The surface that this nanobody covers on thiamine diphosphokinase from Actinomycetota is built mainly from short helices and the loops beside them. It offers aliphatic side chains, a tryptophan and exposed backbone groups, along with several charged residues. All structures and outcomes here come from computation, not from experiment.

The target sequence, which may be one domain of the enzyme, is: MRPDCRVLIVASASPEQLIGIETRPDVVIAADSGLHALLAAGWIPDRLIGDLDSADPSAVQIAAEGGAVVDRYPVGKNETDLELALAAAVDAGATEIRVVVRSDGRLDHQLANLFALAKPDWSTAEVRANVGDHVVWVVRGERRLEVEIGQHLALLPIGGPARLTTCGVAFPLANEVLSAFDGRGIANEATESVVSLGVSDGVVLVVSSPAQADDPNDTTDSVASAAQPGS

The starting nanobody is: DVQLVESGGGLVQPGGSLRLSCAASGFTVRSYSQGWFRQAPGKEREFIGTIFSNRDLPWYAVSEKGRFTISRDNSKNTLYLQMNSLRPEDTAVYYCARGDGPYIPGGYAYWGQGTLVTVSS

Predicted structure:
């Protein structure tokens, strides 16, 4: 199979969250206020999806004039804008979907977003999300995760228990059932730069956070960003 | 070689106006998005606005409230930032940057070295 289709969805994000998107997407979808983050980064999406009632009218105009397909939906629809964007990505033939979304202070929104990522409706694509400074992978079968050694990982079954084998982590599982009510999947750590998972039954969210204890570049990189080369 | 060189900074009184220039070489300004940013001493870099490839309609951070205008002169391959009604809080080093599309962290790969604007009585 030759044609990969990489879709980027940006939903309720800030421009800073676009850091680390290293692979050029084939299609860019703005959902809700994700439009503003894309425009601030100099980026015009291919599609804009949402009710747009609170969207900056000048931002919507720029997107439309830039060629974005604007899919306006009524307020009060059952689907979230993220769900509509994920459906649109699948309809476009996505083989990979990357979502960028804020990790704001509303826990119920964060949980709803995680559940939306895992719906079987997009199981034909590999789904990955940046949620704030965390990365979430939706794993249904064999998957290789590129990580940093020392990166913290949590393995969270969703929708029921999952049977999985893991390699490249401090506490590996060998064809073992992990219950959604079991804390055994939490507080793992990458011991290699590639972590392998095989999920033979169920769906697992793999949630990573930075290895934050001693990031020598965190503060220096922020201040040194003013010295980024312009030439 | 892609280069961006800002100029036009200097000392200006509160309420005054200043136009900054960003001379580009190694690329055609109309073919890329460009942004203006600023950084006050001890503060994080702040987004001012973006002008997009193949169009002259810029988009601005809400905090600027219509005091600043971004434009381009394609015949001179130069980007401009017109700043009016300047306040002491506008004192900062001002940067222009070129965007390379969605795969670049933060959207901007190339930066000028900056020009200092000081707003002081």
């Amino acid at each position: 199979m030759r044609p990969d289709c990489r879709v980027l969805i940006v939903a309720s994000a800030s421009p800073e969250q676009l850091i680390g998107i290293e692979t050029r997407p084939d299609v860019v979808i703005a959902a809700d206020s994700g439009l503003h983050a894309l425009l601030a980064a100099g980026w015009i999406p291919d599609r804009l999806i949402g009710d747009l009632d609170s969207a900056d009218p000048s931002a919507v105009q720029i997107a439309a004039e830039g060629g974005a397909v604007v899919d306006r939906y009524p307020v009060g629809k059952n689907e979230t804008d993220l769900e509509l964007a994920l459906a649109a990505a699948v309809d476009a033939g996505a083989t990979e979907i990357r979502v960028v979304v804020r990790s704001d202070g509303r826990l119920d929104h964060q949980l709803a977003n995680l559940f939306a990522l895992a719906k079987p409706d997009w199981s034909t694509a590999e789904v990955r999300a940046n949620v704030g400074d965390h990365v979430v992978w939706v794993v249904r079968g064999e998957r290789r995760l590129e990580v940093e050694i020392g990166q913290h990982l949590a393995l969270l079954p969703i929708g029921g228990p999952a049977r999985l084998t893991t390699c490249g982590v401090a506490f590996p599982l060998a064809n073992e059932v992990l219950s959604a009510f079991d804390g055994r999947g939490i507080a793992n750590e990458a011991t290699e730069s590639v972590v392998s998972l095989g999920v033979s039954d169920g769906v697992v969210l793999v949630v990573s956070s930075p290895a934050q204890a001693d990031d020598p570049n965190d503060t220096t990189d922020s201040v040194a960003s003013a010295a980024q080369p312009g030439s | 070689d892609v280069q961006l060189v800002e100029s036009g900074g200097g000392l200006v009184q509160p309420g005054g106006s200043l136009r900054l220039s960003c001379a580009a070489s190694g690329f055609t300004v109309r073919s890329y998005s460009q942004g203006w940013f600023r950084q006050a001493p001890g503060k994080e870099r702040e987004f001012i606005g973006t002008i997009f490839s193949n169009r002259d309609l810029p988009w601005y951070a809400v905090s600027e409230k219509g005091r600043f205008t971004i434009s381009r002169d394609n015949s001179k391959n130069t980007l401009y930032l017109q700043m009016n009604s300047l306040r002491p809080e506008d004192t900062a080093v001002y940067y222009c940057a070129r965007g390379d599309g969605p795969y670049i962290p933060g959207g901007y790969a190339y930066w000028g070295q900056g020009t200092l604007v000081t707003v002081s009585s």

Residues are numbered sequentially along each chain, not by an antibody scheme. At the outset, the binder's CDR2 lays Phe52 and Trp59 against target Leu39, Ile62 and their neighbours, while Ser33 of CDR1 meets target Gly42 and framework Phe47 rests on target Ala40. CDR3 reaches across target Ile19, Arg24, Pro25, Ala41 and Trp43. Each step mutates the parent, meaning the best design so far, and is judged against it.

The first step, Arg55→Tyr + Tyr108→Trp, comes out behind in the prediction. In the parent, Arg55 of CDR2 lies against target Glu65 and hydrogen-bonds to its backbone, while Tyr108 of CDR3 bonds to the backbone of target Ala40 and touches Ala41. The variant cannot be placed reliably. Both hydrogen bonds may be at stake, but the two effects cannot be separated.

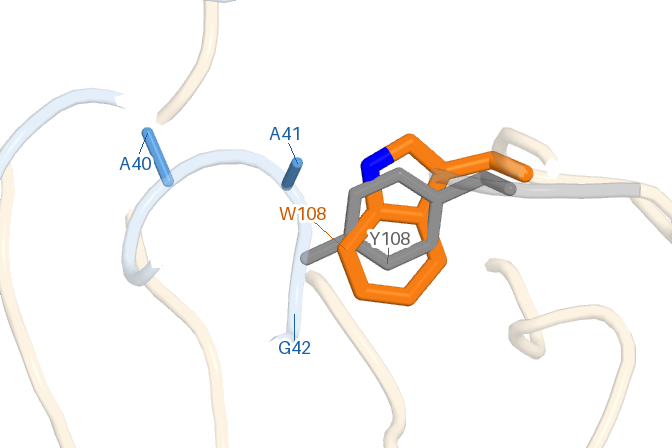
Tyr108→Trp near target Ala40, Ala41 and Gly42, with the old side chain gray, the new one orange and target residues blue. Dashes in these pictures mark polar contacts in a single prediction; the discussion ignores those that don't recur across predictions.

Pro102→Tyr is predicted to impair binding severely. This CDR3 proline sits against target Pro25 and Trp43, and no dependable arrangement emerges for its replacement. Tyrosine is much larger and releases the backbone restraint of the proline ring, so crowding and a change of loop shape are both plausible causes.

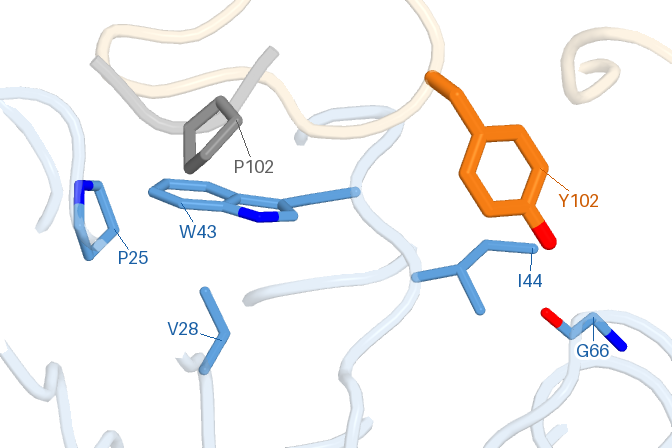
Pro102→Tyr, laid onto the parent's pose, with target Pro25, Val28 and Trp43.

With Thr50→Gln + Tyr103→Met, the modelled interface deteriorates. Thr50 of CDR2 only grazes target Leu39, Ala40 and Gly42, whereas Tyr103 of CDR3 lies against target Arg24. The new contacts are uncertain. An aromatic ring offers arginine a flat face that methionine lacks, although the longer glutamine could equally be responsible.

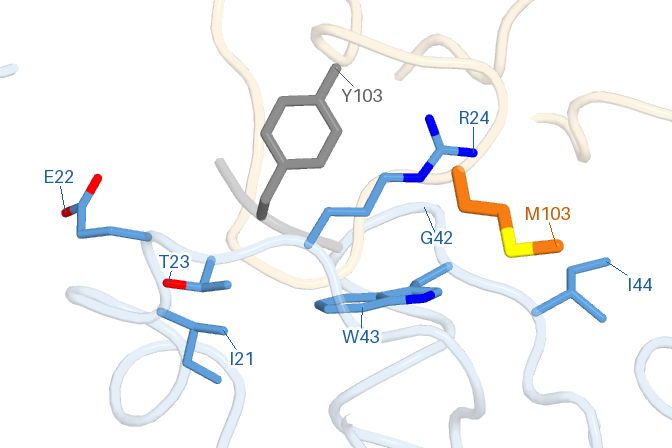
Tyr103→Met, overlaid on the parent's pose, near target Ile21 to Arg24 and Trp43.

Gly101→Ile + Tyr108→Arg, both in CDR3, gives a poorer predicted binder. Gly101 brushes target Trp43, but the isoleucine finds no lasting partner. Arg108 gives up the tyrosine's hold on target Ala40 and Ala41 for glancing contact with Ile19 and Glu22. The nanobody shifts, and although its Trp59 gains a hydrogen bond to target Ser58, its Tyr103 and Pro105 leave target Arg24 and Ile19. The cost appears to be spread along the loop.

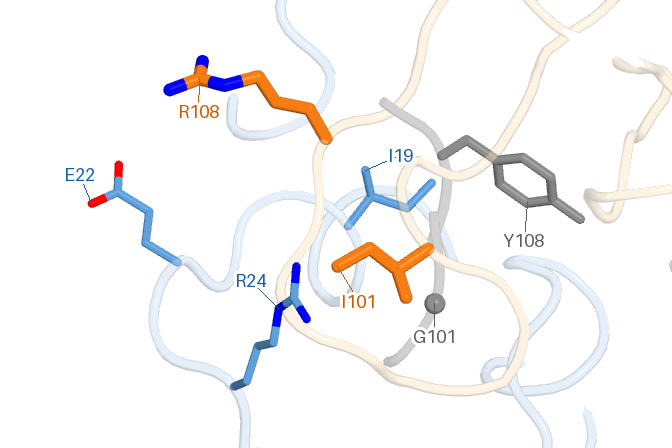
Gly101→Ile + Tyr108→Arg, with the parent laid onto the new pose, beside target Ile19, Glu22 and Arg24.

Ser33→Gly + Phe52→Tyr is expected to reduce affinity greatly. The parent's Ser33 hydrogen-bonds to the backbone of target Gly42, and its Phe52 lies among target Leu39, Gly42, Ile44 and Ile62. The variant has no well-defined placement. It removes a hydroxyl that has a partner and adds one in largely nonpolar surroundings, and either change could be costly.

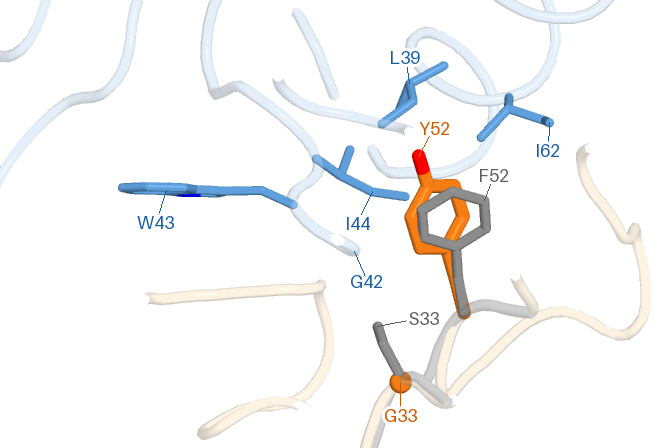
Ser33→Gly + Phe52→Tyr, laid onto the parent's pose, with target Leu39, Gly42, Ile44 and Ile62.

The next step, Phe52→Leu + Tyr108→Ile, falls far behind in the prediction. Two aromatic binder residues, one facing the target's Leu39 and Ile44 and the other its Ala40 and Ala41, become smaller aliphatic ones, and the model settles on no trustworthy complex. Hydrophobic character alone seems insufficient at one or both positions.

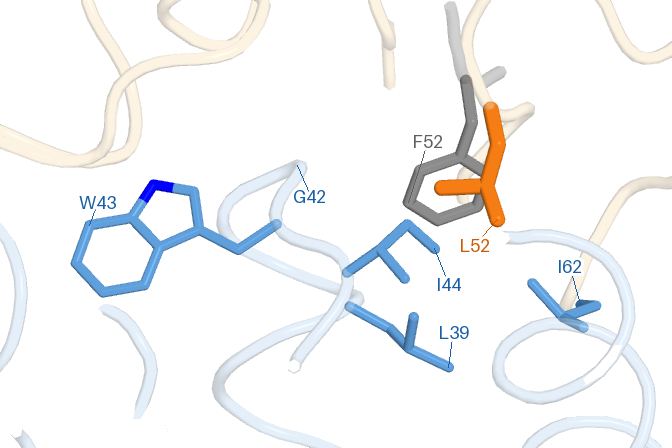
Phe52→Leu among target Leu39, Gly42, Trp43, Ile44 and Ile62.

After Trp59→Leu + Gly106→Ala, the modelled interface deteriorates sharply. The binder's Trp59 spans two target helices, touching His36, Leu39 and Ala40 on one and Ser58, Ala59 and Ile62 on the other, and it hydrogen-bonds to target Asp56. Leucine has neither that reach nor a side-chain donor. The variant's position is unresolved, however, and a methyl added at CDR3 Gly106, which skims target Ile19 and Ala41, may also contribute.

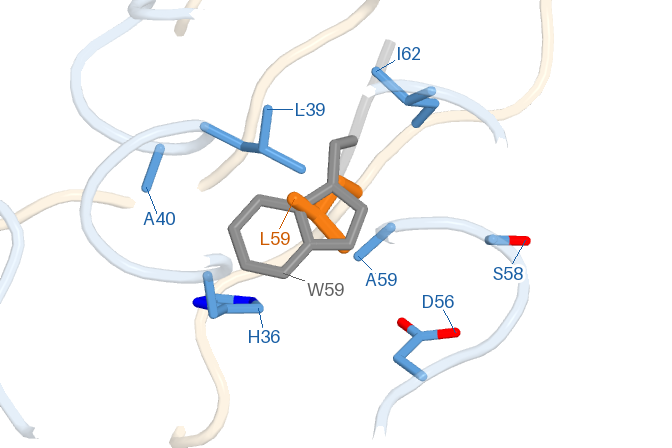
Trp59→Leu with target His36, Leu39, Ala40, Asp56, Ser58, Ala59 and Ile62.

Phe52→Gln makes a much poorer predicted binder. No reliable contacts can be assigned to the glutamine, but this single mutation shows that the position matters in its own right. A flexible polar amide is presumably a poor substitute for a phenyl ring against target Leu39, Ile44 and Ile62.

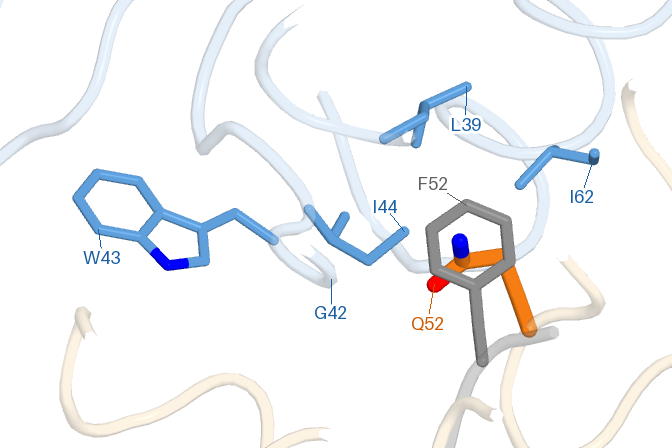
Phe52→Gln beside target Leu39, Gly42, Trp43, Ile44 and Ile62.

Tyr108→Arg, now alone, is predicted to impair binding heavily. The ring that meets target Ala40 and Ala41 gives way to a flexible cation, probably ill suited to these small nonpolar residues, and no convincing pose results. The loss is milder when Gly101→Ile accompanies the same mutation, which suggests that its cost depends on the rest of CDR3. The starting design remains the parent.

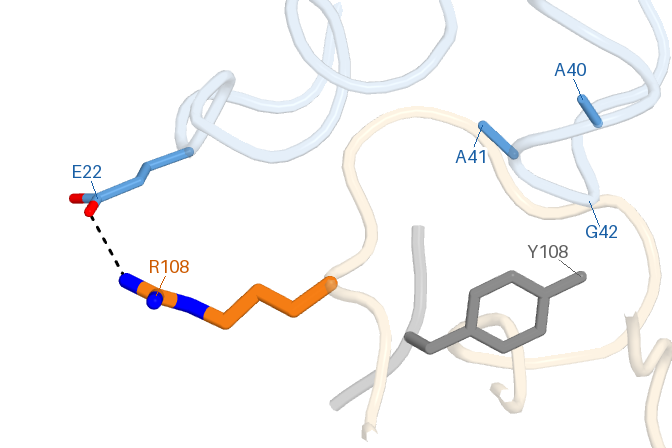
Tyr108→Arg near target Glu22, Ala40, Ala41 and Gly42.

Gln34→Met + Asp100→Lys comes out far ahead in the prediction and becomes the parent. Asp100 of CDR3 has no steady partner, whereas Lys100 hydrogen-bonds to the backbone of target Ile19 and Ile21 and lies against Glu22, forming a salt bridge. An ammonium group suits backbone carbonyls and a carboxylate, which aspartate would tend to repel. As the pose adjusts, binder Phe52 gains target Trp43, binder Ile104 meets target Ile21, and binder Trp59 moves its hydrogen bond from target Asp56 to Ser58. The binder's Pro102 and Pro105 release target Trp43 and Ile19, respectively. The lysine offers the visible explanation, but an indirect contribution from position 34 in CDR1, which has no stable target contact before or after, cannot be excluded.

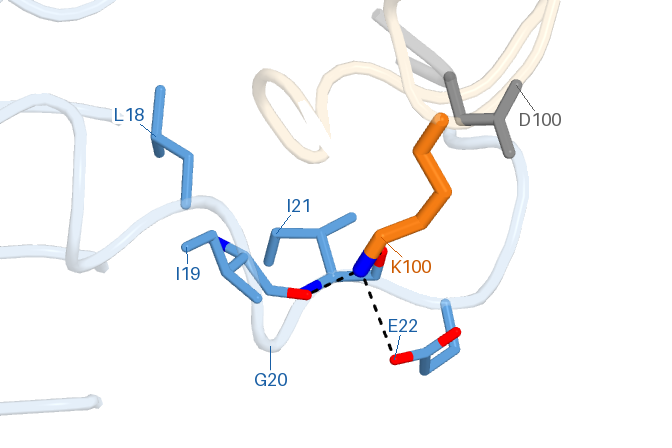
Asp100→Lys, with the preceding design laid onto the new pose, beside target Leu18 to Glu22.

Pro58→Ala is expected to enhance affinity, and it is carried forward. Both residues at this CDR2 position make only marginal contact with target Ile62, and elsewhere binder Pro105 loses its contact with target Ile21. The contacts do not explain the gain. Removing the proline might let the backbone between binder Leu57 and Trp59 settle more easily.

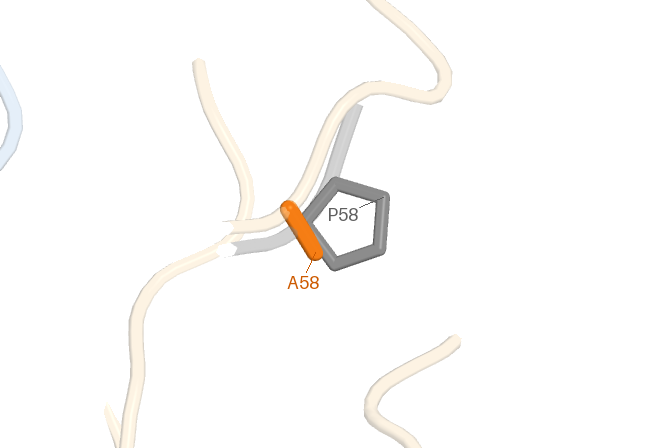
Pro58→Ala, with no target residue near enough to be drawn.

With Arg55→Leu + Lys100→Pro, the nanobody is a poorer predicted binder. In this parent, Arg55 touches target Ile44 and bonds to the backbone of Gly66, while the leucine rests on target Glu65. Pro100 meets target Gly42 and Trp43 but cannot reproduce the lysine's hydrogen bonds or salt bridge. The pose shifts, binder Pro105 replaces Tyr103 against target Arg24, and binder Phe52 and Trp59 lose their respective contact with target Trp43 and bond to target Ser58. The new packing apparently fails to repay these losses.

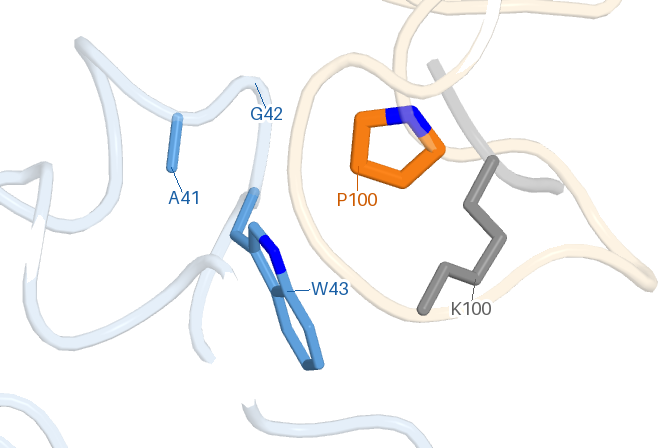
Lys100→Pro, with the parent laid onto the new pose, near target Ala41, Gly42 and Trp43.

Phe52→Trp + Tyr103→Trp is predicted to impair binding markedly. The parent's Phe52 fits among target Leu39, Gly42, Trp43, Ile44 and Ile62, and its Tyr103 still lies on target Arg24. Neither indole can be located with confidence. The space around position 52 may be too tight for a larger ring, though the paired mutation leaves this open.

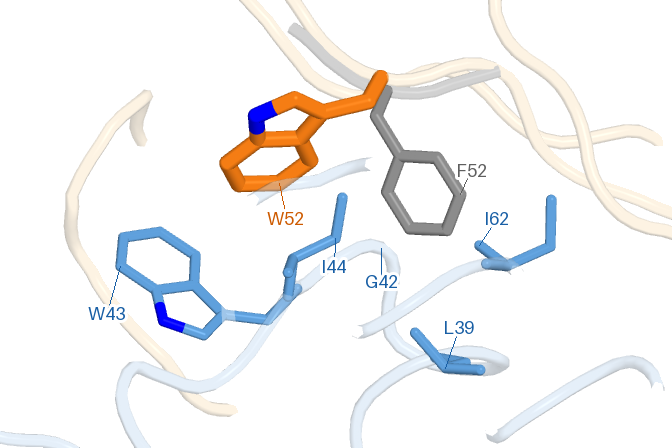
Phe52→Trp, overlaid on the parent's pose, with target Leu39, Gly42, Trp43, Ile44 and Ile62.

A large reduction in affinity is expected from Trp59→Ile + Pro105→Met.

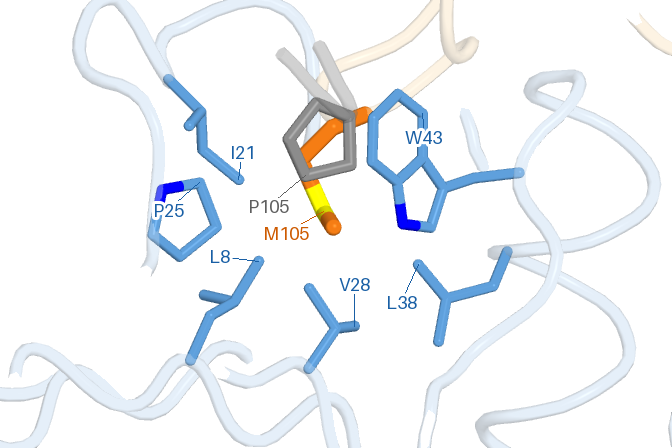
Pro105→Met, laid onto the parent's pose, among target Leu8, Ile21, Pro25 and Trp43.

On Thr50→Leu + Gly107→Pro, the modelled interface deteriorates greatly. Binder Leu50, like the threonine, scarcely reaches target Leu39 and Gly42. Gly107 of CDR3 brushes target Leu18 and Ala41, and the proline makes firmer contact with target Ile19, but binder Ile104 and Pro105 lose target Glu22 and Leu8. Proline may distort a loop that relies on glycine's freedom, or the leucine may disturb packing within the nanobody.

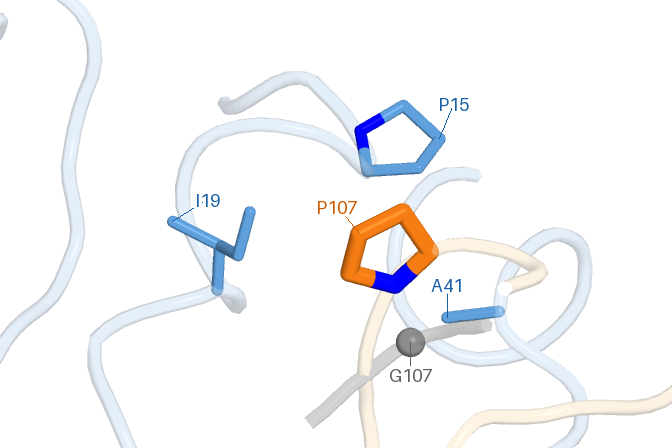
Gly107→Pro near target Pro15, Ile19 and Ala41.

Gly99→Gln + Gly101→Asp, both in CDR3, is predicted to improve binding and is kept. Gln99 lightly touches target Gly42 and Trp43, where the glycine has no steady contact, and Asp101 merely grazes target Trp43 as its predecessor does. Binder Ile104 gains target Thr23, while binder Lys100 loses its bond to the backbone of target Ile21. These small exchanges do not clearly account for the result. Replacing two glycines may steady the loop, but neither mutation is tested alone.

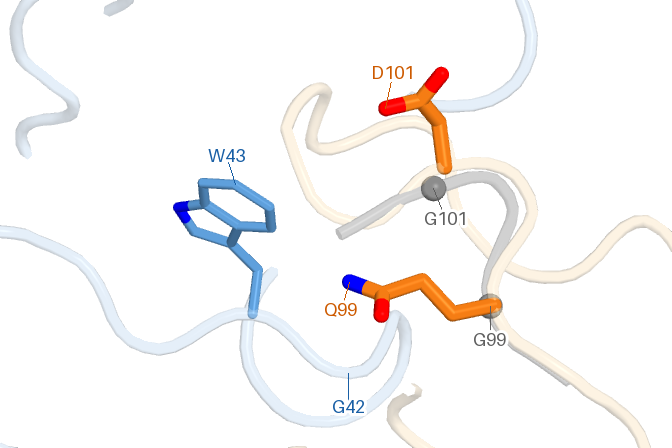
Gly99→Gln + Gly101→Asp beside target Gly42 and Trp43.

The best design of the series thus carries Gln34→Met + Pro58→Ala + Gly99→Gln + Asp100→Lys + Gly101→Asp. It comes out far ahead of the start in the prediction, with a confidently modelled interface.

Its sequence is: DVQLVESGGGLVQPGGSLRLSCAASGFTVRSYSMGWFRQAPGKEREFIGTIFSNRDLAWYAVSEKGRFTISRDNSKNTLYLQMNSLRPEDTAVYYCARQKDPYIPGGYAYWGQGTLVTVSS

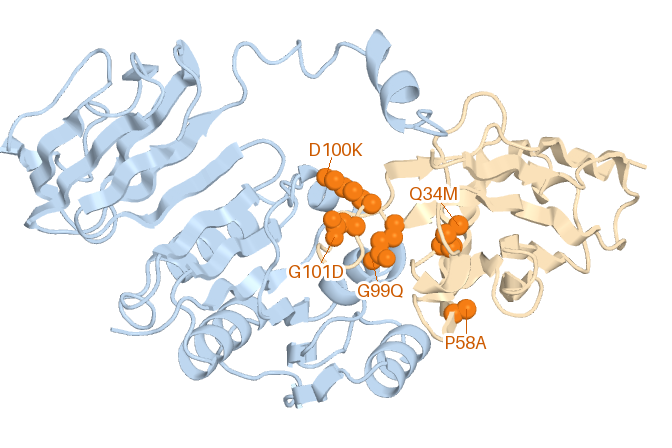
The whole final complex, with the target pale blue, the binder pale orange and the side chains that differ from the start as orange spheres.

Against this target, the predictions favor an aromatic core in CDR2: phenylalanine at binder position 52 against target Leu39, Trp43, Ile44 and Ile62, and tryptophan at 59 across the two helices. In CDR3 they favor tyrosine at 108 on target Ala41, with Tyr103, Ile104 and Pro105 covering the target loop from Ile21 to Pro25. Around this packing, the best design points hydrogen-bond donors at the target's backbone, with binder Ser33 reaching Gly42, Arg55 reaching Gly66 and Lys100 reaching Ile19. A long cation appears to suit position 100 better than an acid, although its salt bridge to target Glu22 is not evident in the final model.

Single mutations argue against glutamine at binder position 52, arginine at 108 and tyrosine at 102. Paired mutations suggest, less directly, avoiding a different ring or an aliphatic residue at 52, smaller side chains at 59, larger ones at 50, and proline at 100 or 107. The predicted gains all come from keeping the established contact residues and changing positions that initially touch the target little or not at all.